Biochemist: This site on a SnoaL-like domain-containing protein from Actinomycetes mixes greasy helical surface with acidic and basic side chains. How does an antibody Fv cover the grease while accommodating the charges?

The target is: MTTELMEKAVRYLRRVESFDFPGMRAMCTHTATVWHNDGTGEQTIDENLEQLERMSGGGGAVALRYDITRQFQKPDEVLQQHVLHITLPDGSGAELPVAMYFRFRDGLIDRIEEYATMVRPEGGAVRDAG

The starting Fv, numbered sequentially along each chain, is: VH: EVQLVQSGAEVKKPGSSVKVSCKASGGIFDKYAYSWVRQAPGQGLEWMGVINPKSDKTNYAQKFQGRVTITADESTSTAYMELSSLRSEDTAVYYCAREINPDWPFSLGYWGQGTLVTVSS VL: NFMLTQPHSVSESPGKTVTISCTRSSGKIKFGFVQWYQQRPGSAPTTVIYENNKRMSGVPDRFSGSIDSSSNSASLTISGLKTEDEADYYCQSYDFSLEIYVFGGGTKLTVL

Structure prediction before any mutation:
């Protein structure tokens, strides 16, 4: 059983952790989309990268870390559970349990769906680009 | 270590076709994509198209769509570029180039020596 | 689609530092990788910088690449200029929407 797509899913998240925008983009089809369960709707991958860039905060950047807990693979699909650790510039942080769905086309990411615990607006979590 | 060796110079008449070969060595041939780039005398580099040898998927620059055909032969580790309906403006040096990284196929790392194609009236 | 604009020529004396710019006309340069190719007179191009700032094997560390998000540009910097650095230099990136490789127009570096 090949693990290639599961390894790609992890690699994508490692690139998110480093804010490697060109590395992330290169893993995606030209029409790739991202969806979040937070009510913000569908994004193109380019819109998602712009959102992540804004969230990264420039010189006082947010830190992200993904702790993968389990993965499942079908042909062209990966479903993954992980904990997202967010550290804000002031040193405070949050831990979010996440399920993330990846669909692949020709070995590239064509869709990402993120299912995260909804946070109250005043307690706001940093949105995951992945 | 990685080498791309191209076929020799060609002189062609307008309206004919040319097929340039690019033999790759020093790596696994179908692991990487191959591009063709040309350079007219005194001009810059002009990308023509790319092939992924494993899938045979190709993309071409719009300017060459309908006149260019890029193929690959895994058994000989050779990529080919064929340009048809030649005009004097097609006089150029034609280069093949291989991608650096299979996970990032948009960066040319290794270049052939070039093949001069002269289209004489 | 986007264009990559380079100065037509730059010149500088041996031992000095030169920077060649590559400006992207639309879309963010930081969302794609930029490569730099060197072409000496009469020779095929060779790759000097890939993925913004990585040097190809055998390229001296006096060659460096960088990205400036505020000007939407990439730069190739050559310090300690040598006469052998005299060449044409091309930047390149990828247009994900058209799935094509985009080259800059090239910069002729003269070392006087």
């Amino acid at each position: 059983m090949t693990t290639e797509l599961m390894e790609k899913a992890v690699r994508y998240l490692r690139r998110v952790e480093s804010f490697d925008f060109p590395g992330m983009r290169a893993m995606c089809t030209h029409t790739a989309t991202v969806w979040h369960n937070d009510g913000t709707g569908e994004q193109t991958i380019d819109e998602n990268l712009e959102q992540l860039e804004r969230m990264s905060g420039g010189g006082g950047a947010v830190a992200l870390r993904y702790d993968i807990t389990r993965q499942f693979q079908k042909p062209d699909e990966v479903l993954q559970q992980h904990v997202l650790h967010i550290t804000l510039p002031d040193g405070s942080g949050a831990e979010l349990p996440v399920a993330m769905y990846f669909r692949f086309r020709d070995g590239l990411i064509d869709r990402i769906e993120e299912y995260a615990t909804m946070v109250r607006p005043e307690g706001g979590a940093v949105r995951d680009a992945g | 270590e990685v080498q791309l060796v191209q076929s020799g110079a060609e002189v062609k008449k307008p309206g004919s076709s040319v097929k340039v070969s690019c033999k790759a060595s020093g790596g696994i041939f179908d692991k990487y994509a191959y591009s063709w780039v040309r350079q007219a005398p005194g001009q810059g580099l002009e990308w023509m198209g790319v092939i992924n040898p494993k899938s045979d998927k190709t993309n071409y620059a719009q300017k060459f769509q309908g006149r260019v055909t890029i193929t690959a032969d895994e058994s000989t580790s050779t990529a080919y570029m064929e340009l048809s309906s030649l005009r004097s403006e097609d006089t150029a040096v034609y280069y093949c180039a291989r991608e650096i990284n299979p996970d990032w196929p948009f960066s040319l790392g290794y270049w052939g020596q070039g093949t001069l194609v002269t289209v004489s009236s | 689609n986007f264009m990559l604009t380079q100065p037509h020529s730059v010149s500088e004396s041996p031992g000095k530092t030169v920077t060649i710019s590559c400006t992207r006309s639309s879309g963010k340069i930081k969302f794609g990788f930029v490569q730099w190719y060197q072409q000496r007179p009469g020779s095929a191009p060779t790759t000097v910088i890939y993925e913004n700032n990585k040097r190809m094997s055998g390229v001296p560390d006096r060659f460096s690449g960088s990205i400036d998000s505020s000007s939407n540009s990439a730069s190739l910097t050559i310090s300690g200029l040598k006469t052998e650095d005299e060449a044409d230099y091309y930047c390149q990136s990828y247009d994900f929407s058209l799935e094509i490789y985009v080259f800059g127009g090239g910069t002729k570096l003269t070392v006087l």

Structural biologist: We can compare mutants with the baseline, the best design so far. All structures and binding changes here are computed, not measured.

Biochemist: What happens with light-chain F to I at position 33, F to W at position 96 and E to Q at position 99?

Structural biologist: Predicted affinity is lower. In the baseline, light-chain F33 rests on target P22 and G23, light-chain F96 on target R25 and A26, and light-chain E99 hydrogen-bonds to target H30. The mutant cannot be placed reliably, and no single substitution can be blamed.

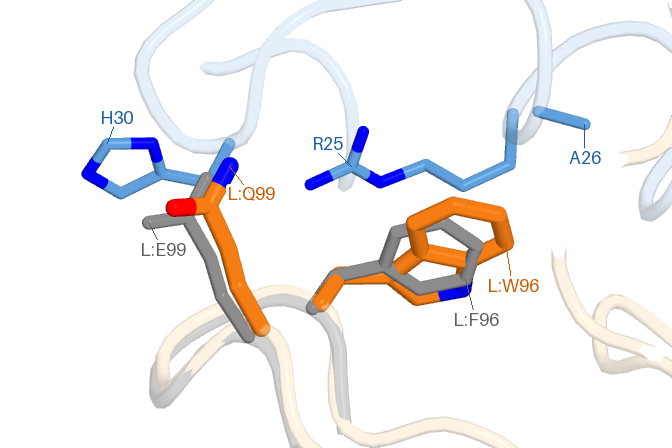
Light-chain F to W at position 96 and E to Q at position 99, overlaid on the baseline pose, with old side chains gray, new ones orange, and target R25, A26 and H30 blue. The close-ups each come from a single predicted structure, whose polar contacts are dashed; the text counts only contacts that most of the models share.

Biochemist: And light-chain N to D at position 52, in CDR-L2?

Structural biologist: Computed binding goes down. The asparagine only grazes target P22, and the mutant's pose is uncertain. A charge beside that nonpolar ring may be unwelcome.

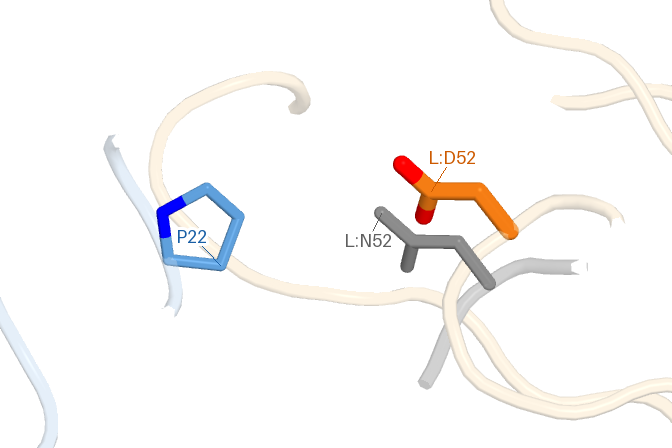
Light-chain N to D at position 52, with target P22.

Biochemist: What about light-chain F to L at position 96, in CDR-L3?

Structural biologist: That is predicted to weaken binding. No dependable pose emerges, but leucine may fit against target R25 and A26 less well than a flat ring does.

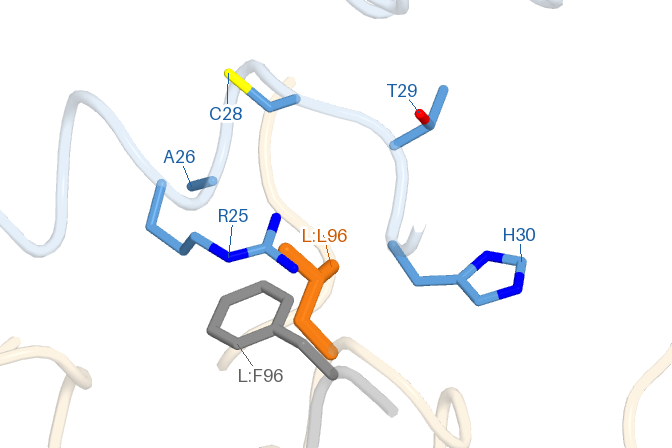
Light-chain F to L at position 96, overlaid on the baseline pose near target R25 and A26.

Biochemist: Take heavy-chain S to Y at position 55 with light-chain F to M at position 31.

Structural biologist: Predicted affinity is much higher, and this becomes the baseline. In CDR-H2, serine has no lasting contact, whereas tyrosine reaches target D106 and G107 and hydrogen-bonds to the latter's backbone. Heavy-chain K54 also gains a salt bridge to target E4. In CDR-L1, methionine keeps phenylalanine's hydrophobic contacts with target F21 and L49 but drops E50 and E53. The added reach plausibly helps, though neither substitution is isolated.

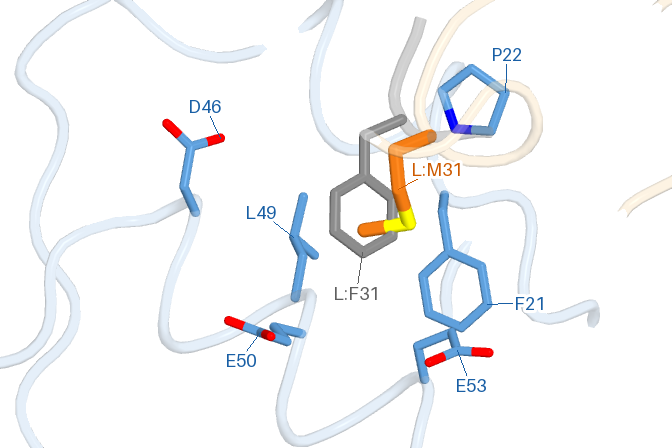
Light-chain F to M at position 31, with target F21, L49, E50 and E53.

Biochemist: How does light-chain E to Q at position 99 do alone?

Structural biologist: Computed binding is essentially unchanged, so the baseline stays. The amide keeps both the packing and the hydrogen bond with target H30, suggesting that the charge is dispensable.

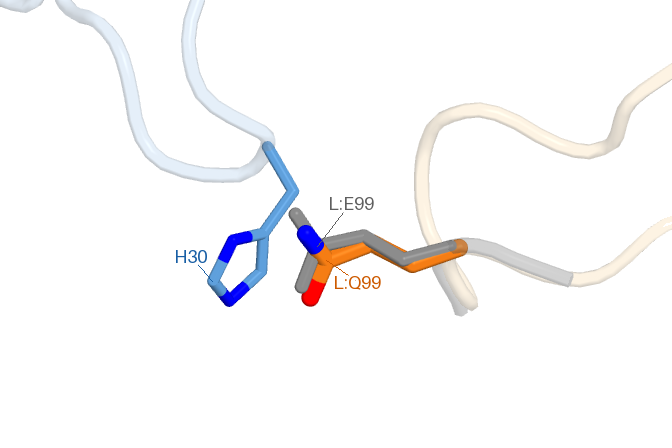
Light-chain E to Q at position 99, with target H30.

Biochemist: And heavy-chain W to V at position 104, in CDR-H3, with light-chain E to L at position 99?

Structural biologist: This mutant is far less likely to bind, by the model, and its placement is unresolved. Tryptophan merely brushes target A26, while glutamate makes a hydrogen bond to target H30 that leucine's side chain cannot. Lost bulk or lost polarity could matter.

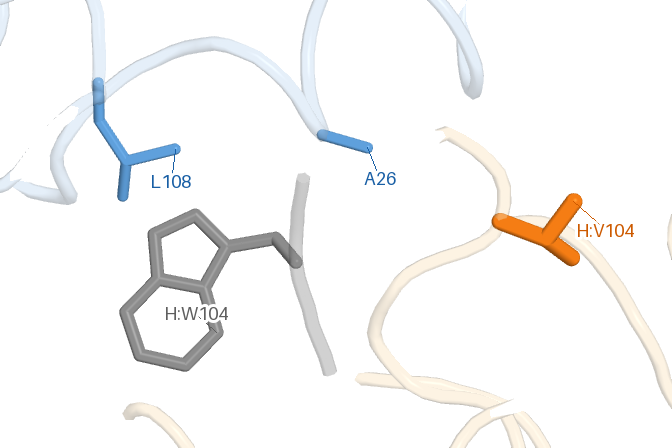
Heavy-chain W to V at position 104, overlaid on the baseline pose near target A26 and L108.

Biochemist: What of light-chain F to S at position 96 and E to Y at position 99?

Structural biologist: Computed binding falls sharply, leaving no trustworthy pose. Serine removes the ring lying against target R25 and A26, and tyrosine may be too bulky to replace glutamate beside target H30.

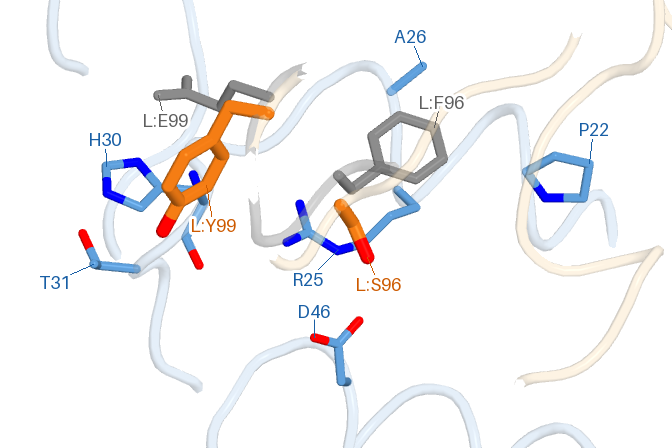
Light-chain F to S at position 96 and E to Y at position 99, overlaid on the baseline pose near target R25, A26 and H30.

Biochemist: Suppose light-chain E to Y at position 99 comes with heavy-chain K to N at position 54.

Structural biologist: Predicted affinity is again much lower. Neutral asparagine cannot keep lysine's salt bridge to target E4, and the bond to target H30 may suffer too, though the pose is unclear. The shared tyrosine is suspect, but never appears alone.

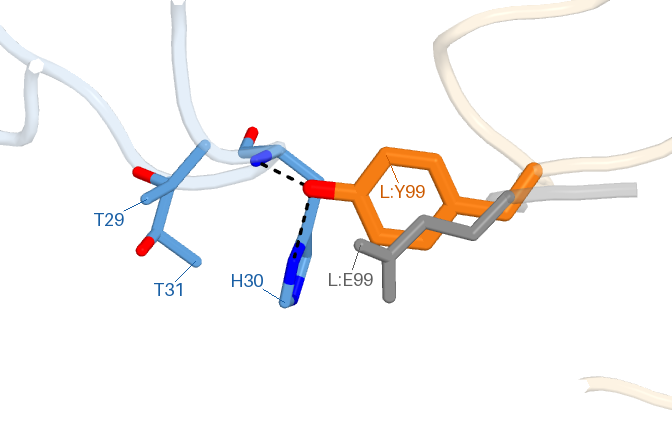
Light-chain E to Y at position 99, with target T29, H30 and T31.

Biochemist: What does heavy-chain W to L at position 104 do?

Structural biologist: It is predicted to weaken binding. Tryptophan skims target A26, and leucine skims R15 and G23 as well. Elsewhere, heavy-chain K54 loses target E4 and heavy-chain Y55 loses target G107, so this position may influence how CDR-H2 sits.

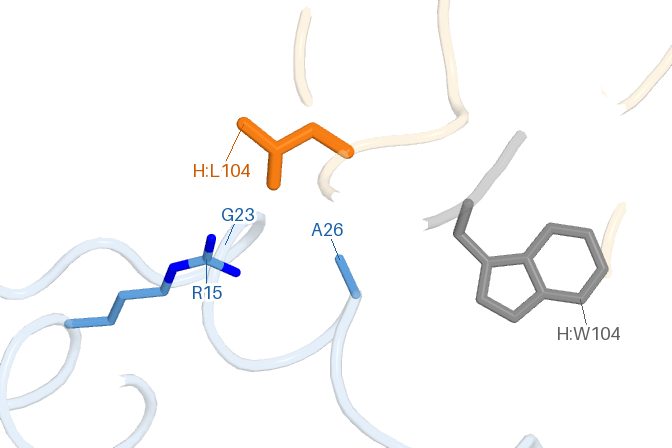
Heavy-chain W to L at position 104, with the old binder overlaid on the new pose near target R15, G23 and A26.

Biochemist: And light-chain F to H at position 96?

Structural biologist: Computed binding rises greatly, giving a new baseline. Histidine keeps target R25 but releases A26, and a smaller, polar ring may suit that arginine. Heavy-chain W104 gains a hydrogen bond to the backbone of target D106. Yet heavy-chain Y55 loses its hydrogen bond, and heavy-chain D103 loses its salt bridge to target R11 and nears the like-charged E4. The contacts don't explain so large a gain.

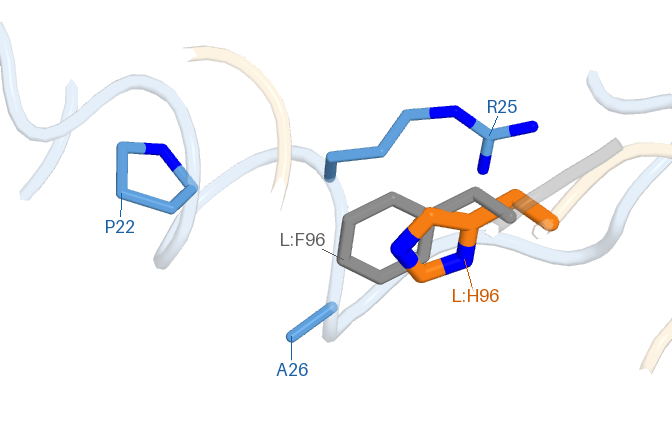
Light-chain F to H at position 96, with target P22, R25 and A26.

Biochemist: Consider heavy-chain W to Y at position 104, with light-chain F to W at position 33 and E to Q at position 99.

Structural biologist: Predicted affinity is far lower. Heavy-chain Y104 finds no stable partner, where tryptophan holds target D106 and L108. Light-chain W33 keeps phenylalanine's contacts, but light-chain Q99 lacks the hydrogen bond to target H30. Heavy-chain D103 regains target R11, while heavy-chain K54 loses target E4. The losses may outweigh the gains, with no clear culprit.

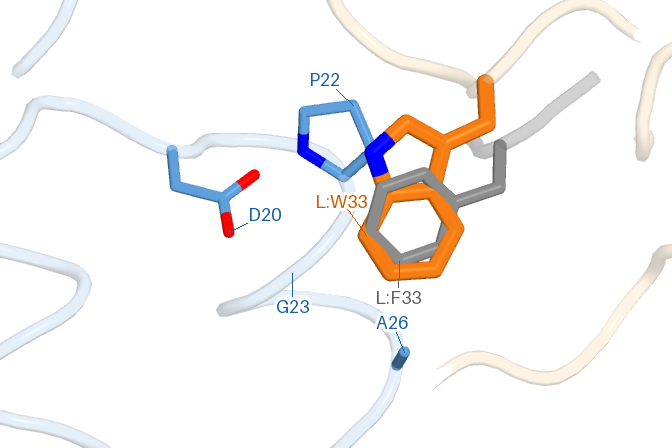
Light-chain F to W at position 33, with target P22, G23 and A26.

Biochemist: How about heavy-chain W to Y at position 104 and F to V at position 106, with light-chain G to S at position 32?

Structural biologist: Together they are predicted to strengthen binding, and all enter the baseline. Here tyrosine lies against target R15, A26 and M27 and hydrogen-bonds to R15, a plausible fit for a ring with a polar tip. Valine touches target A26 less than phenylalanine does, and serine, like glycine, hardly meets target P22. Heavy-chain D103 swaps its salt bridge from target K8 to R11 and moves clear of E4. Valine might make room for tyrosine, but credit belongs to the set.

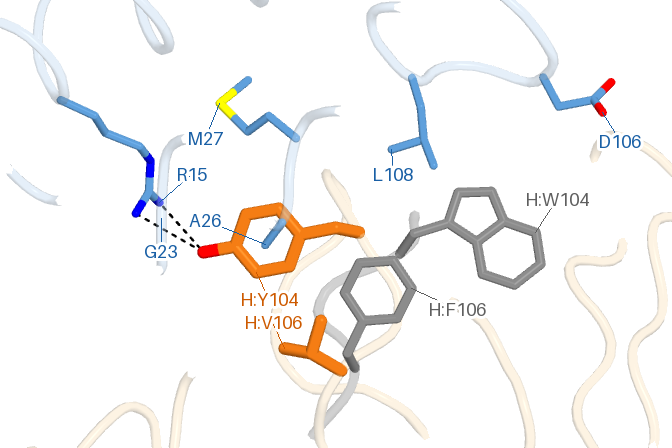
Heavy-chain W to Y at position 104 and F to V at position 106, with target R15, A26 and M27.

Biochemist: And heavy-chain Y to Q at position 104 with light-chain K to Y at position 30?

Structural biologist: Predicted affinity stays about level, so neither is kept. Glutamine retains only target A26, and light-chain Y30 touches target E53 without lysine's salt bridge. New contacts may compensate: heavy-chain Y55 hydrogen-bonds to the backbone of target G107, and light-chain F33 reaches target A26.

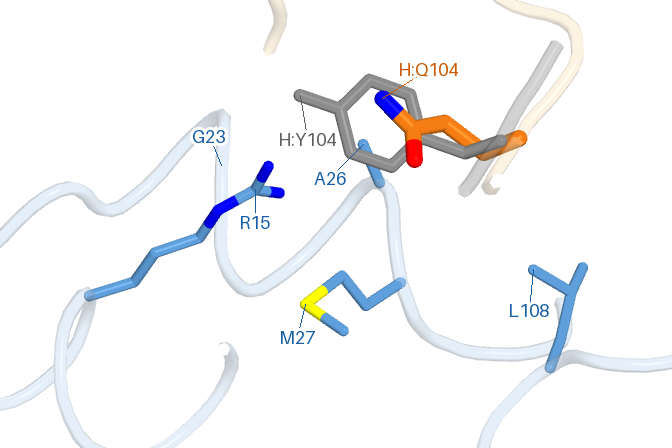
Heavy-chain Y to Q at position 104, with target R15, A26 and M27.

Biochemist: What about heavy-chain V to I at position 106, with light-chain F to N at position 33 and E to D at position 99?

Structural biologist: By the model, this mutant is much less likely to bind. Isoleucine meets target A26 more fully, and asparagine hydrogen-bonds to the backbone of target P22. However, the aromatic cover over target P22 and G23 is gone, and the shorter aspartate loses the bond to target H30. Either loss could dominate.

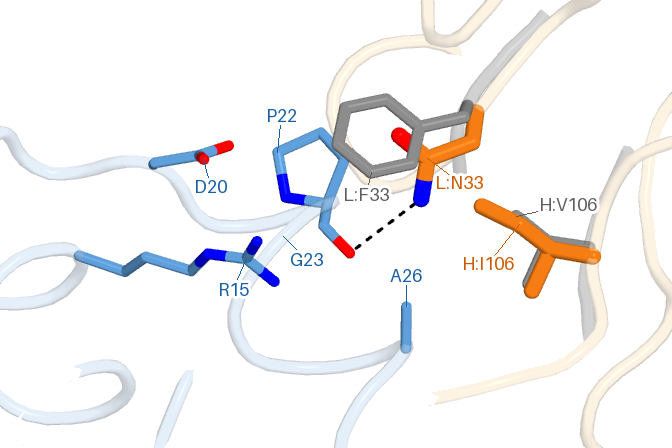
Light-chain F to N at position 33 and heavy-chain V to I at position 106, with target P22, G23 and A26.

Biochemist: And heavy-chain Y to P at position 55 with light-chain K to H at position 28?

Structural biologist: Computed binding goes down. Proline keeps target D106 but not G107, and histidine trades lysine's salt bridge with target E53 for a glancing contact with E50. Heavy-chain K54 also loses target E4, so poorer charge pairing probably contributes.

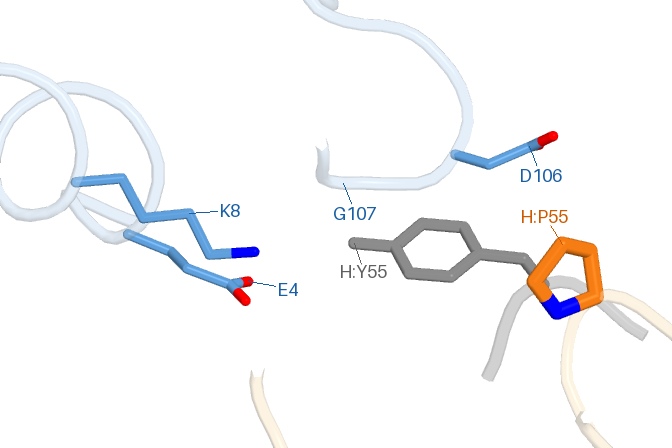
Heavy-chain Y to P at position 55, with target E4, D106 and G107.

Biochemist: Which design comes out best overall?

Structural biologist: The one carrying heavy-chain Y55, Y104 and V106 with light-chain M31, S32 and H96. Its predicted affinity is far above the start's, and its interface is modelled with confidence.

Its sequence is: VH: EVQLVQSGAEVKKPGSSVKVSCKASGGIFDKYAYSWVRQAPGQGLEWMGVINPKYDKTNYAQKFQGRVTITADESTSTAYMELSSLRSEDTAVYYCAREINPDYPVSLGYWGQGTLVTVSS VL: NFMLTQPHSVSESPGKTVTISCTRSSGKIKMSFVQWYQQRPGSAPTTVIYENNKRMSGVPDRFSGSIDSSSNSASLTISGLKTEDEADYYCQSYDHSLEIYVFGGGTKLTVL

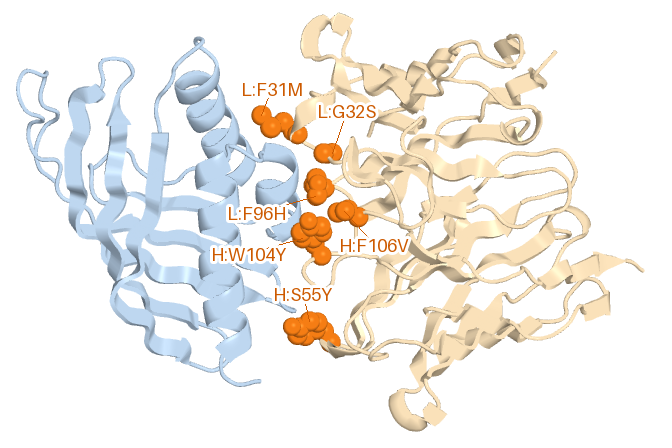
The final complex, with the target pale blue, the binder pale orange and side chains differing from the start as orange spheres.

Biochemist: So what does this target want from a binder?

Structural biologist: The predictions favor nonpolar cover, with light-chain M31 on target F21 and L49 and light-chain F33 on target P22 and G23. They favor polar rings where the surface carries charge: light-chain H96 at target R25, heavy-chain Y104 at target R15, and heavy-chain Y55 at target D106 and G107. Of these, only histidine's benefit is isolated.

Salt bridges join heavy-chain K54 and D103 to target E4 and R11 respectively, and light-chain K28 and K30 to target E53. Target H30 accepts glutamate or glutamine at light-chain position 99.

The predictions disfavor aspartate at light-chain position 52, and leucine at light-chain position 96 or heavy-chain position 104. Less certainly, since the substitutions come in groups, they argue against replacing light-chain F33 or putting a shorter, greasy or bulky side chain opposite target H30.